# Nanobody variants against a Marinomonas enamine/imine deaminase

The target was the enamine/imine deaminase from Marinomonas.

Target sequence: MLHSIETKLAPSESEICSQAIKSGSWVFLSGQIPLLVESNTLLDGSIEEQTAQVFRNLENIAKASGGSLSDVVKLTIYLKNMANLAEFNREMVKHFQDPLPARAVISVAALPMNAELEVEAIMMIADPAWALAVT

Starting nanobody, numbered sequentially along the chain: QLQLVESGGGLVQPGGSLRLSCEASGFISNIIATAWYRQAPGKQRELVAFITLWGEINYADSVKGRFTISRDNAKNTVYLQMNSLRPEDTAIYYCAKARHLRGPNFELYWGKGTPVTVSS

Folding the sequences together gives this model.
């Protein structure tokens, strides 16, 4: 069964896509740009500040899914400019502990709203239906 | 620490109704499901119903159409409305909550149980 995840604490395009979709133990988080929830505009700041905002958005969606960023197993990072990777990495490592998620980094021609970066994630969390049945 | 208190059990005649409540207190984080179990004397504990964080609801076949699980998030309370009760519904009813830890891992918190007796 598919479950859509929704929280007011993260940016929403509910008419176009879900913030995340849960299927069994797997949660697929929609790509996040450094959008501010209150104004629905991109954060104006350094790459580190923009990266922190992206992970705040992902963390809020992860919590609404029943987990946290510690449950992320895969990240895909889209950068408009690969020169920004070092700044991205300095901020990214602050948000994860061992074991670190698997990762891909890709340079792209453009992102929504002319953003400098976008991150999508896959999480794994407990599936309570099975666990409850065997208890 | 999370604590669960069941209430609403008692003695009722066949065909009657009861509403069980499971109220949570303490720190309530990462709860991904609440379930009702029951255990009759001499029998194994069985799952009666559950409701997940994402809105999935499930019932044991033996109670479908008679029992309804629901929740009130403002009160941190999950209910089991039991209608058309039968003598075979006699059991101690337990509330359990699943708290997500990491990845596939979770832990269960149990209430102390509330007895339900259905007899003429």
């Amino acid at each position: 069964m598919l479950h859509s995840i929704e929280t007011k604490l993260a940016p929403s395009e509910s008419e176009i896509c879900s913030q995340a979709i849960k299927s069994g133990s797997w949660v697929f988080l929609s790509g996040q740009i450094p959008l501010l929830v209150e104004s629905n505009t991109l954060l104006d700041g350094s790459i580190e500040e923009q990266t922190a905002q992206v992970f705040r958005n992902l963390e809020n969606i992860a919590k609404a899914s029943g987990g946290s960023l510690s449950d992320v197993v895969k990240l895909t990072i889209y950068l408009k400019n690969m020169a920004n990777l070092a700044e991205f990495n300095r901020e990214m490592v602050k948000h994860f502990q061992d074991p670190l998620p698997a990762r891909a980094v890709i340079s792209v021609a453009a992102l929504p709203m002319n953003a400098e970066l976008e991150v999508e994630a896959i999480m794994m969390i407990a599936d309570p239906a099975w666990a409850l049945a065997v208890t | 620490q999370l604590q669960l208190v069941e209430s609403g059990g008692g003695l009722v005649q066949p065909g009657g109704s009861l509403r069980l409540s499971c109220e949570a207190s303490g720190f309530i984080s990462n709860i991904i499901a609440t379930a009702w179990y029951r255990q009759a004397p001499g029998k194994q504990r069985e799952l009666v119903a559950f409701i997940t964080l994402w809105g999935e609801i499930n019932y044991a076949d033996s109670v479908k159409g008679r029992f309804t699980i629901s929740r009130d998030n403002a009160k941190n309370t999950v209910y089991l409305q039991m209608n058309s009760l039968r003598p075979e519904d006699t059991a101690i009813y337990y509330c359990a909550k699943a708290r997500h830890l990491r990845g596939p891992n979770f832990e269960l918190y149990w209430g102390k149980g509330t007895p339900v007796t259905v007899s003429s």

All structures and changes in binding described here came from computational prediction, and none was measured in the lab.

## Trial 1: Trp54→Phe and Glu56→His

The binder was modified through Trp54→Phe and Glu56→His, both in CDR2, and its predicted affinity for the target fell. Trp54 had rested against the target's His3, Lys22, Ile125 and Pro128 and hydrogen-bonded to the backbone of Ser65, while Glu56 had only grazed target His3 and Ala129. Phenylalanine is smaller than tryptophan and lacks its ring NH donor, which may have mattered. However, the variant could not be placed reliably on the target, and neither substitution was tested alone. The starting design remained the parent, the best design so far and the basis for the next trial.

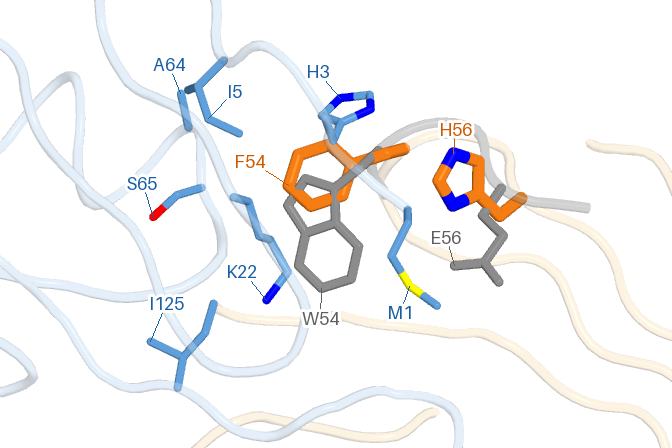
Trp54→Phe and Glu56→His, with old side chains in gray, new ones in orange and target residues, including His3, Lys22, Ser65 and Ile125, in blue. In every panel, a dashed line is a polar contact in that particular model; the text follows the consensus of the predictions, so the two can differ.

## Trial 2: Gly103→Phe

With Gly103→Phe in CDR3, predicted binding went up. The glycine had interacted through its backbone, forming hydrogen bonds to target Asp71 and the backbone of Ala126. Phenylalanine instead lay against the target's Ser25, Met124 and Ile125. The gain probably came from covering a largely nonpolar patch that glycine, having no side chain, could not bury. This variant became the parent.

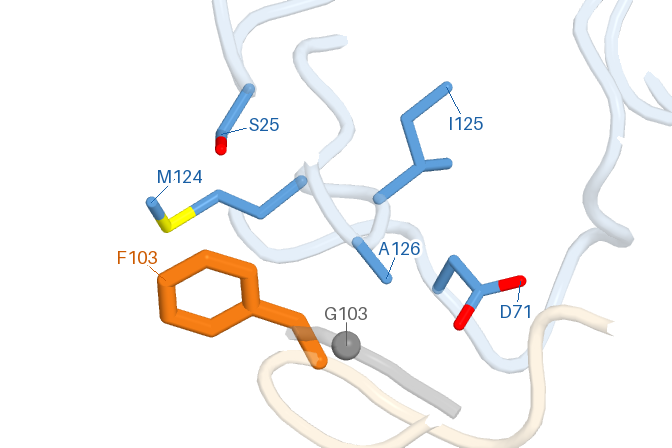
Gly103→Phe, with target Ser25, Asp71, Met124, Ile125 and Ala126.

## Trial 3: Leu53→Asp

Placed in the parent, Leu53→Asp appeared unfavorable to modelled binding. This CDR2 leucine had lightly brushed the target's Ala64, Ser65 and Gly66, whereas aspartate made no lasting contact. The neighboring binder residue Trp54 lost its hydrogen bond to the backbone of target Ser65, although binder Phe106 gained contact with target Val134. A charge beside this uncharged stretch may have unsettled the loop. Leu53 was kept.

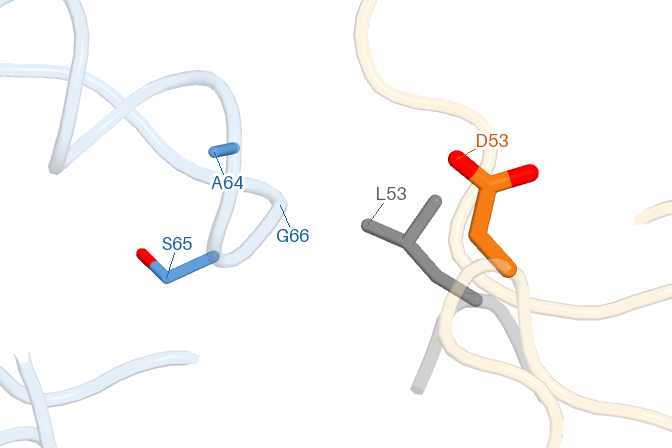
Leu53→Asp, with target Ala64, Ser65 and Gly66.

## Trial 4: Phe50→Val

When Phe50→Val was made in CDR2, the binder was predicted to bind about equally well. Phenylalanine had touched the target's helical residues Ala129 and Leu132, and valine reached only Leu132. Nearby contacts were redistributed: the binder's Ala35 and Leu47 left target Leu132, for example, while its Phe106 moved onto it. The aromatic ring therefore seemed dispensable, but the parent was unchanged.

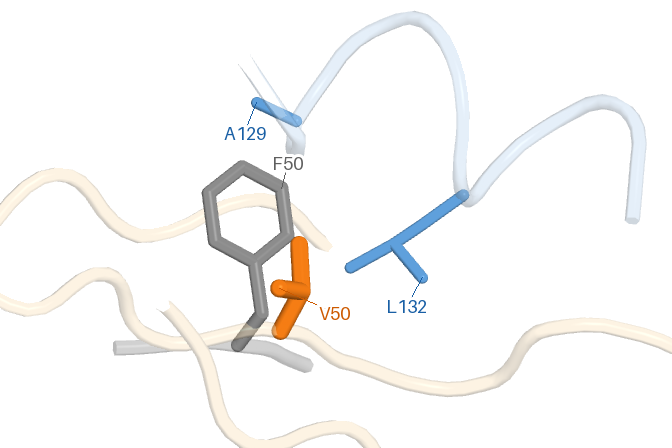
Phe50→Val, with target Ala129 and Leu132.

## Trial 5: Ile32→His and Phe50→Val

Once Ile32→His and Phe50→Val were made, the computed interaction was severely undermined. Ile32, in CDR1, had nestled among target Gly66, Ala126 and Pro128. Histidine kept Gly66 and Pro128 and hydrogen-bonded to the Gly66 backbone, but gave up Ala126. Binder His100 also lost its hydrogen bond to the backbone of target Ala126, and Val50 again touched only target Leu132.

Because Phe50→Val alone had been neutral, the histidine was the likely cause, by itself or in combination. A flat, polar ring may fit this site less well than a branched aliphatic chain. Both substitutions were dropped.

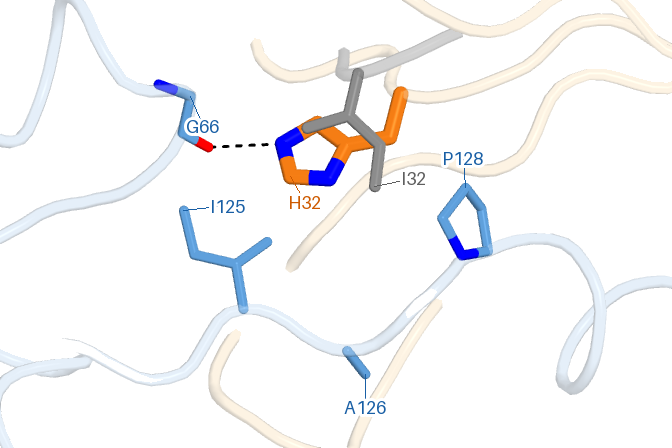
Ile32→His, with target Gly66, Ile125, Ala126 and Pro128.

## Trial 6: Phe103→Trp

The substitution Phe103→Trp modified CDR3, and predicted affinity held steady. Tryptophan stayed against target Met124 and Ile125 and formed a hydrogen bond to Ser25, which phenylalanine had simply touched. Covering the nonpolar patch seemed to be what counted, and a new hydrogen bond often adds little when it replaces one to water. Phe103 stayed.

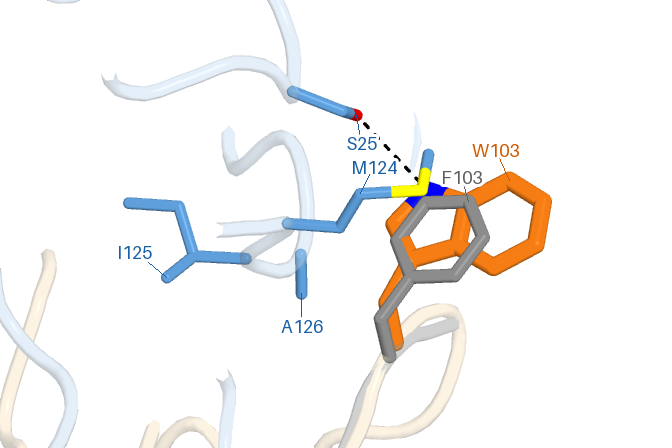
Phe103→Trp, with target Ser25, Met124, Ile125 and Ala126.

## Trial 7: Ala98→Trp

With Ala98→Trp in CDR3, predicted binding went down. Alanine had scarcely reached target Leu132, while tryptophan spread across Ala126, Pro128, Ala131 and Leu132. Established contacts gave way, however. Target Ala126 lost both its contact with binder Ile32 and its backbone hydrogen bond with binder His100, and binder Tyr37 came away from target Thr135. The bulky ring probably displaced its neighbors, and it was not carried forward.

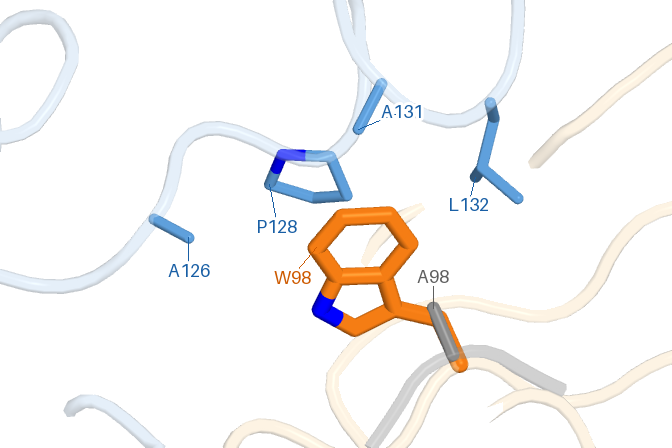
Ala98→Trp, with target Ala126, Pro128, Ala131 and Leu132.

## Trial 8: Ile32→Trp

In the parent's CDR1, Ile32→Trp seemed detrimental to computed binding. Tryptophan retained the contacts with target Ala126 and Pro128, exchanged Gly66 for Ala131, and hydrogen-bonded to the Ala126 backbone. Meanwhile, binder His100 lost its own bond to that backbone, binder Trp54 lost its bond to target Ser65, and binder Ala33 left target Pro128. Both rings tried at position 32 had thus disturbed His100, suggesting a site shaped for something more compact. Ile32 was retained.

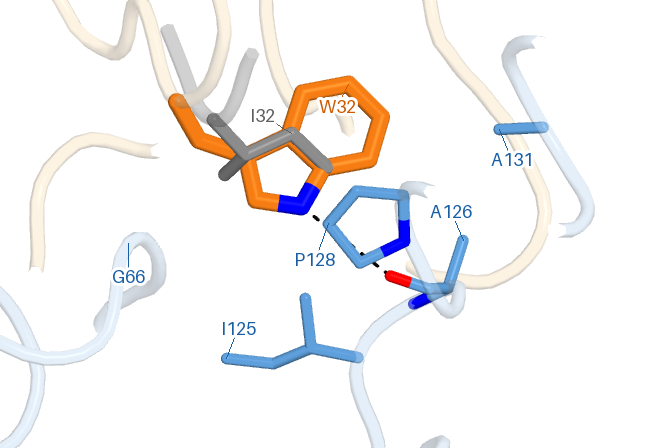
Ile32→Trp, with target Gly66, Ala126, Pro128 and Ala131.

## Trial 9: Phe50→Met

Given Phe50→Met, the binder was expected to bind about as well as the parent. Methionine reproduced the ring's contacts with target Ala129 and Leu132. As with valine, the binder's Ala35 and Leu47 left target Leu132 and its Thr52 left target Pro128, while its Phe106 picked up target Ala126. Position 50 appeared to accept nonpolar side chains of quite different shapes. The parent kept Phe50.

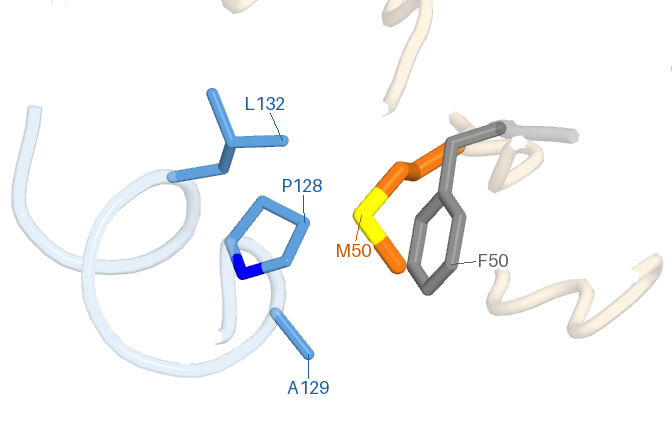
Phe50→Met, with target Pro128, Ala129 and Leu132.

## Trial 10: Ala35→Leu

After Ala35→Leu was made in CDR1, the modelled interaction was preserved at about the parent's level. Alanine had sat against target Leu132, yet the larger leucine only skimmed it. Binder Tyr37 lost its hydrogen bond to the Leu132 backbone and its contact with target Thr135. Binder Glu56 gained contact with target His3 but also approached the like-charged Asp127. These shifts did not clearly explain the unchanged result, and Ala35 stayed.

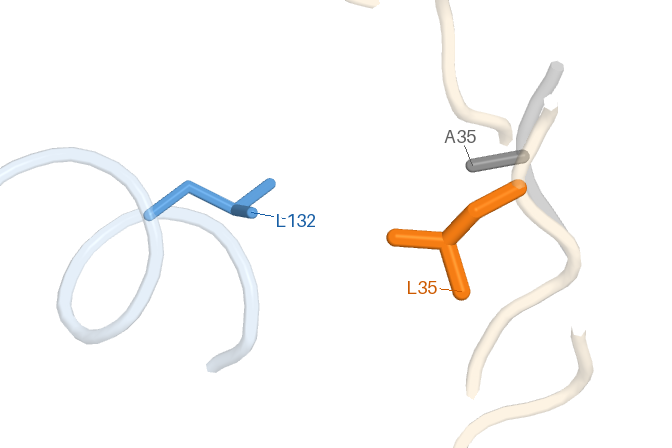
Ala35→Leu, with target Leu132.

## Trial 11: Ala98→Leu

The binder was altered through Ala98→Leu, and its predicted affinity rose. Where alanine had hardly met target Leu132, leucine settled against Pro128, Ala131 and Leu132. Binder Glu56 also gained a hydrogen bond to target His3, and binder Phe106 reached target Trp130. Unlike tryptophan at this position, leucine cost no existing contacts, so it probably filled the space beside the helix without crowding. This variant, carrying Leu98 and Phe103, became the parent.

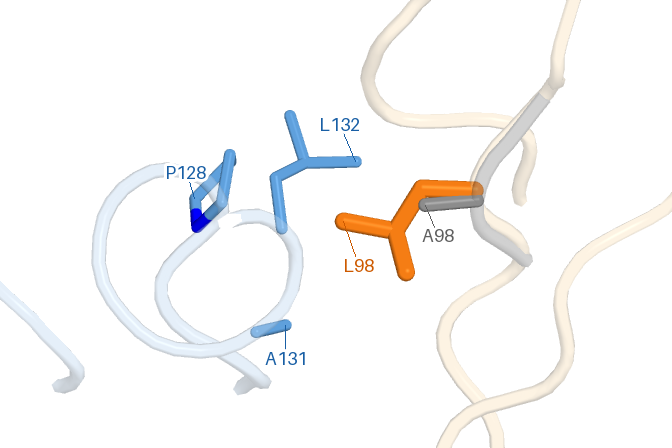
Ala98→Leu, with target Pro128, Ala131 and Leu132.

## Trial 12: Phe103→Leu

With Phe103→Leu, predicted binding stayed put. Leucine held on to target Met124 and Ile125 and traded Ser25 for Ala126, while binder Trp54 lost its packing against target Ser65. Phenylalanine, tryptophan and leucine had all covered the same pair of nonpolar residues, which suggested that hydrophobic bulk mattered here more than aromaticity. Phe103 was kept.

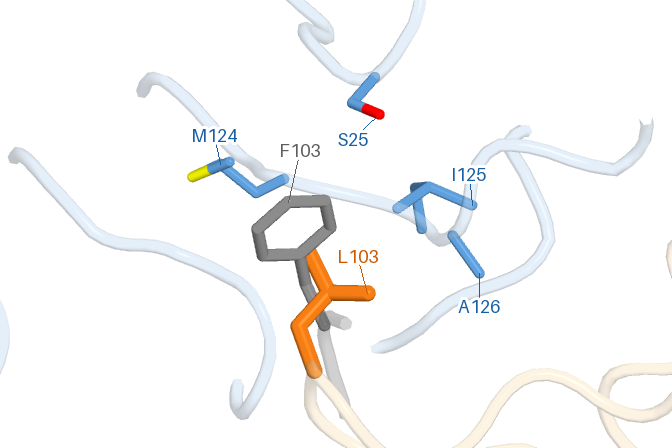
Phe103→Leu, with target Ser25, Met124, Ile125 and Ala126.

## Trial 13: His100→Asn and Phe106→Val

Placed together in the parent's CDR3, His100→Asn and Phe106→Val appeared favorable to modelled binding. Asparagine preserved histidine's hydrogen bonds to target Asp71 and the Ala126 backbone, with its packing reduced to Ile125. Valine kept the contact with target Ala131 and released Trp130. Elsewhere, the backbone of binder Trp54 gained a hydrogen bond to target His3, and binder Phe103 reached target Ala126.

The smaller side chains may have let the loops seat better, though their separate contributions were unknown. Both were carried into the new parent.

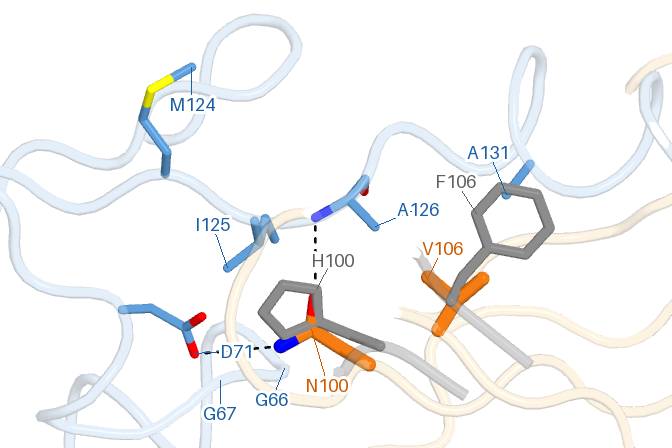
His100→Asn and Phe106→Val, with target residues including Asp71, Ile125, Ala126 and Ala131.

## Trial 14: Leu108→Asn

When Leu108→Asn was made in CDR3, the binder was predicted to bind far worse. Leucine had leaned on Thr135, the target's last residue. The asparagine variant gave no dependable binding arrangement, so its contacts could not be read. Asparagine is close to leucine in size but polar, which pointed to a need for nonpolar character. The substitution was discarded.

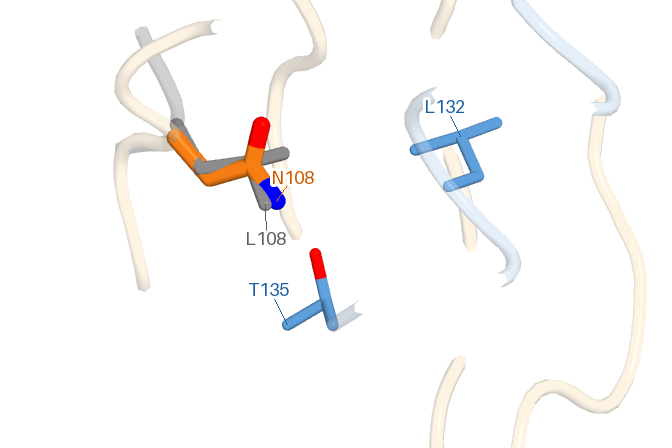
Leu108→Asn, laid onto the parent's pose, with target Leu132 and Thr135.

## Trial 15: Leu108→Ser

Once Leu108→Ser was made, the computed interaction was greatly weakened. Again the binder's position on the target was uncertain. Leucine's contact with target Thr135 seemed too modest to explain such large losses with both polar replacements. It may also have supported the shape of CDR3, although the contacts did not establish this. Leu108 remained.

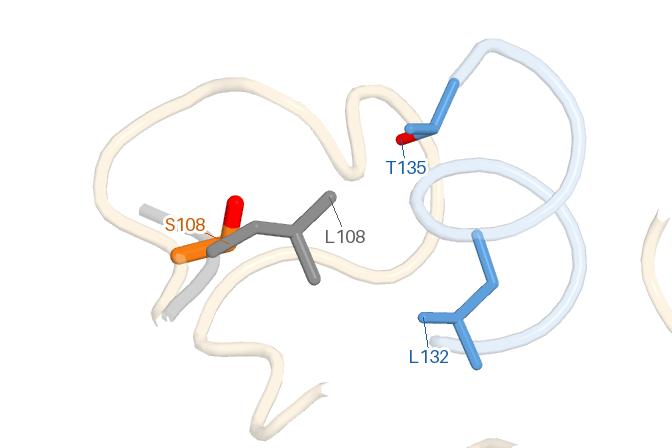
Leu108→Ser, laid onto the parent's pose, with target Leu132 and Thr135.

## Trial 16: Ala33→Asp and Trp54→Tyr

The binder was modified through Ala33→Asp in CDR1 and Trp54→Tyr in CDR2, and its predicted affinity fell sharply. Alanine had touched target Pro128, and aspartate lay against both Pro128 and Leu132, bringing a charge to a nonpolar surface. Tyrosine kept target His3 and Lys22 and the hydrogen bond to the Ser65 backbone. It exchanged packing against Ile125 and Pro128 for Ile5 and Ser65, and lacked the backbone hydrogen bond to His3. This trial alone could not apportion the loss, and the parent stood.

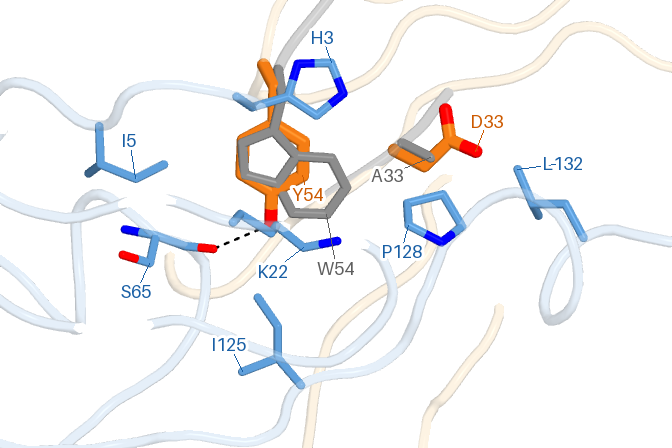
Ala33→Asp and Trp54→Tyr, with target residues including His3, Lys22, Ser65, Pro128 and Leu132.

## Trial 17: Trp54→Tyr

With Trp54→Tyr alone, predicted binding stayed about level. Tyrosine made the same contacts as in trial 16, and like tryptophan it offered an aromatic face together with a hydrogen-bond donor for the backbone of target Ser65. This implicated Ala33→Asp in the previous loss, probably because its carboxylate had to shed water beside target Pro128 and Leu132 without a compensating partner. Trp54 was retained.

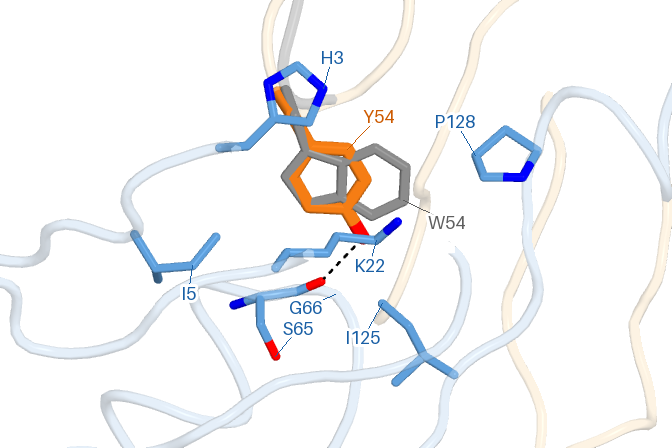
Trp54→Tyr, with target His3, Ile5, Lys22, Ser65, Ile125 and Pro128.

## The best design and what the target favored

The best design came from trial 13 and carried Ala98→Leu, His100→Asn, Gly103→Phe and Phe106→Val. It was predicted to bind far better than the start, with a confidently modelled interface.

Final sequence: QLQLVESGGGLVQPGGSLRLSCEASGFISNIIATAWYRQAPGKQRELVAFITLWGEINYADSVKGRFTISRDNAKNTVYLQMNSLRPEDTAIYYCAKLRNLRFPNVELYWGKGTPVTVSS

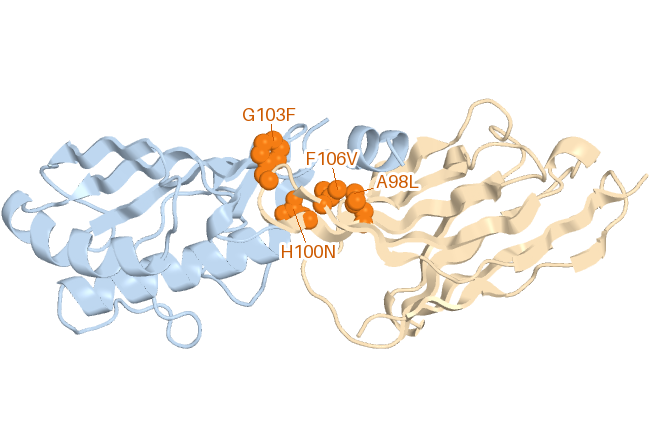
The whole final complex, with the target in pale blue, the binder in pale orange and side chains that differ from the start as orange spheres.

The predictions favored well-fitted nonpolar side chains along the target's C-terminal stretch. Binder position 103 benefited from hydrophobic bulk over target Met124 and Ile125, with phenylalanine, tryptophan and leucine performing alike. The target's helical surface at Pro128, Ala131 and Leu132 suited leucine at binder position 98, with Ile32 and Ala33 alongside. Binder Leu108, next to target Thr135, was best left in place, whereas position 50 accepted phenylalanine, valine or methionine and position 35 alanine or leucine.

Around this packing, the favored designs held specific hydrogen bonds. Binder position 100 bridged target Asp71 and the Ala126 backbone, with asparagine doing best in combination with Val106. Position 54 suited an aromatic donor, tryptophan or tyrosine, facing the backbone of target Ser65. In the final model, binder Tyr37 and Arg102 also bonded to the target's backbone, though neither was varied.

The predictions disfavored aspartate at binder position 53 and probably at 33, tryptophan at 32 or 98, probably histidine at 32, and the polar asparagine or serine at 108. Overall, they favored filling nonpolar space only as far as the hydrogen bond from position 100 to the target's backbone stayed intact.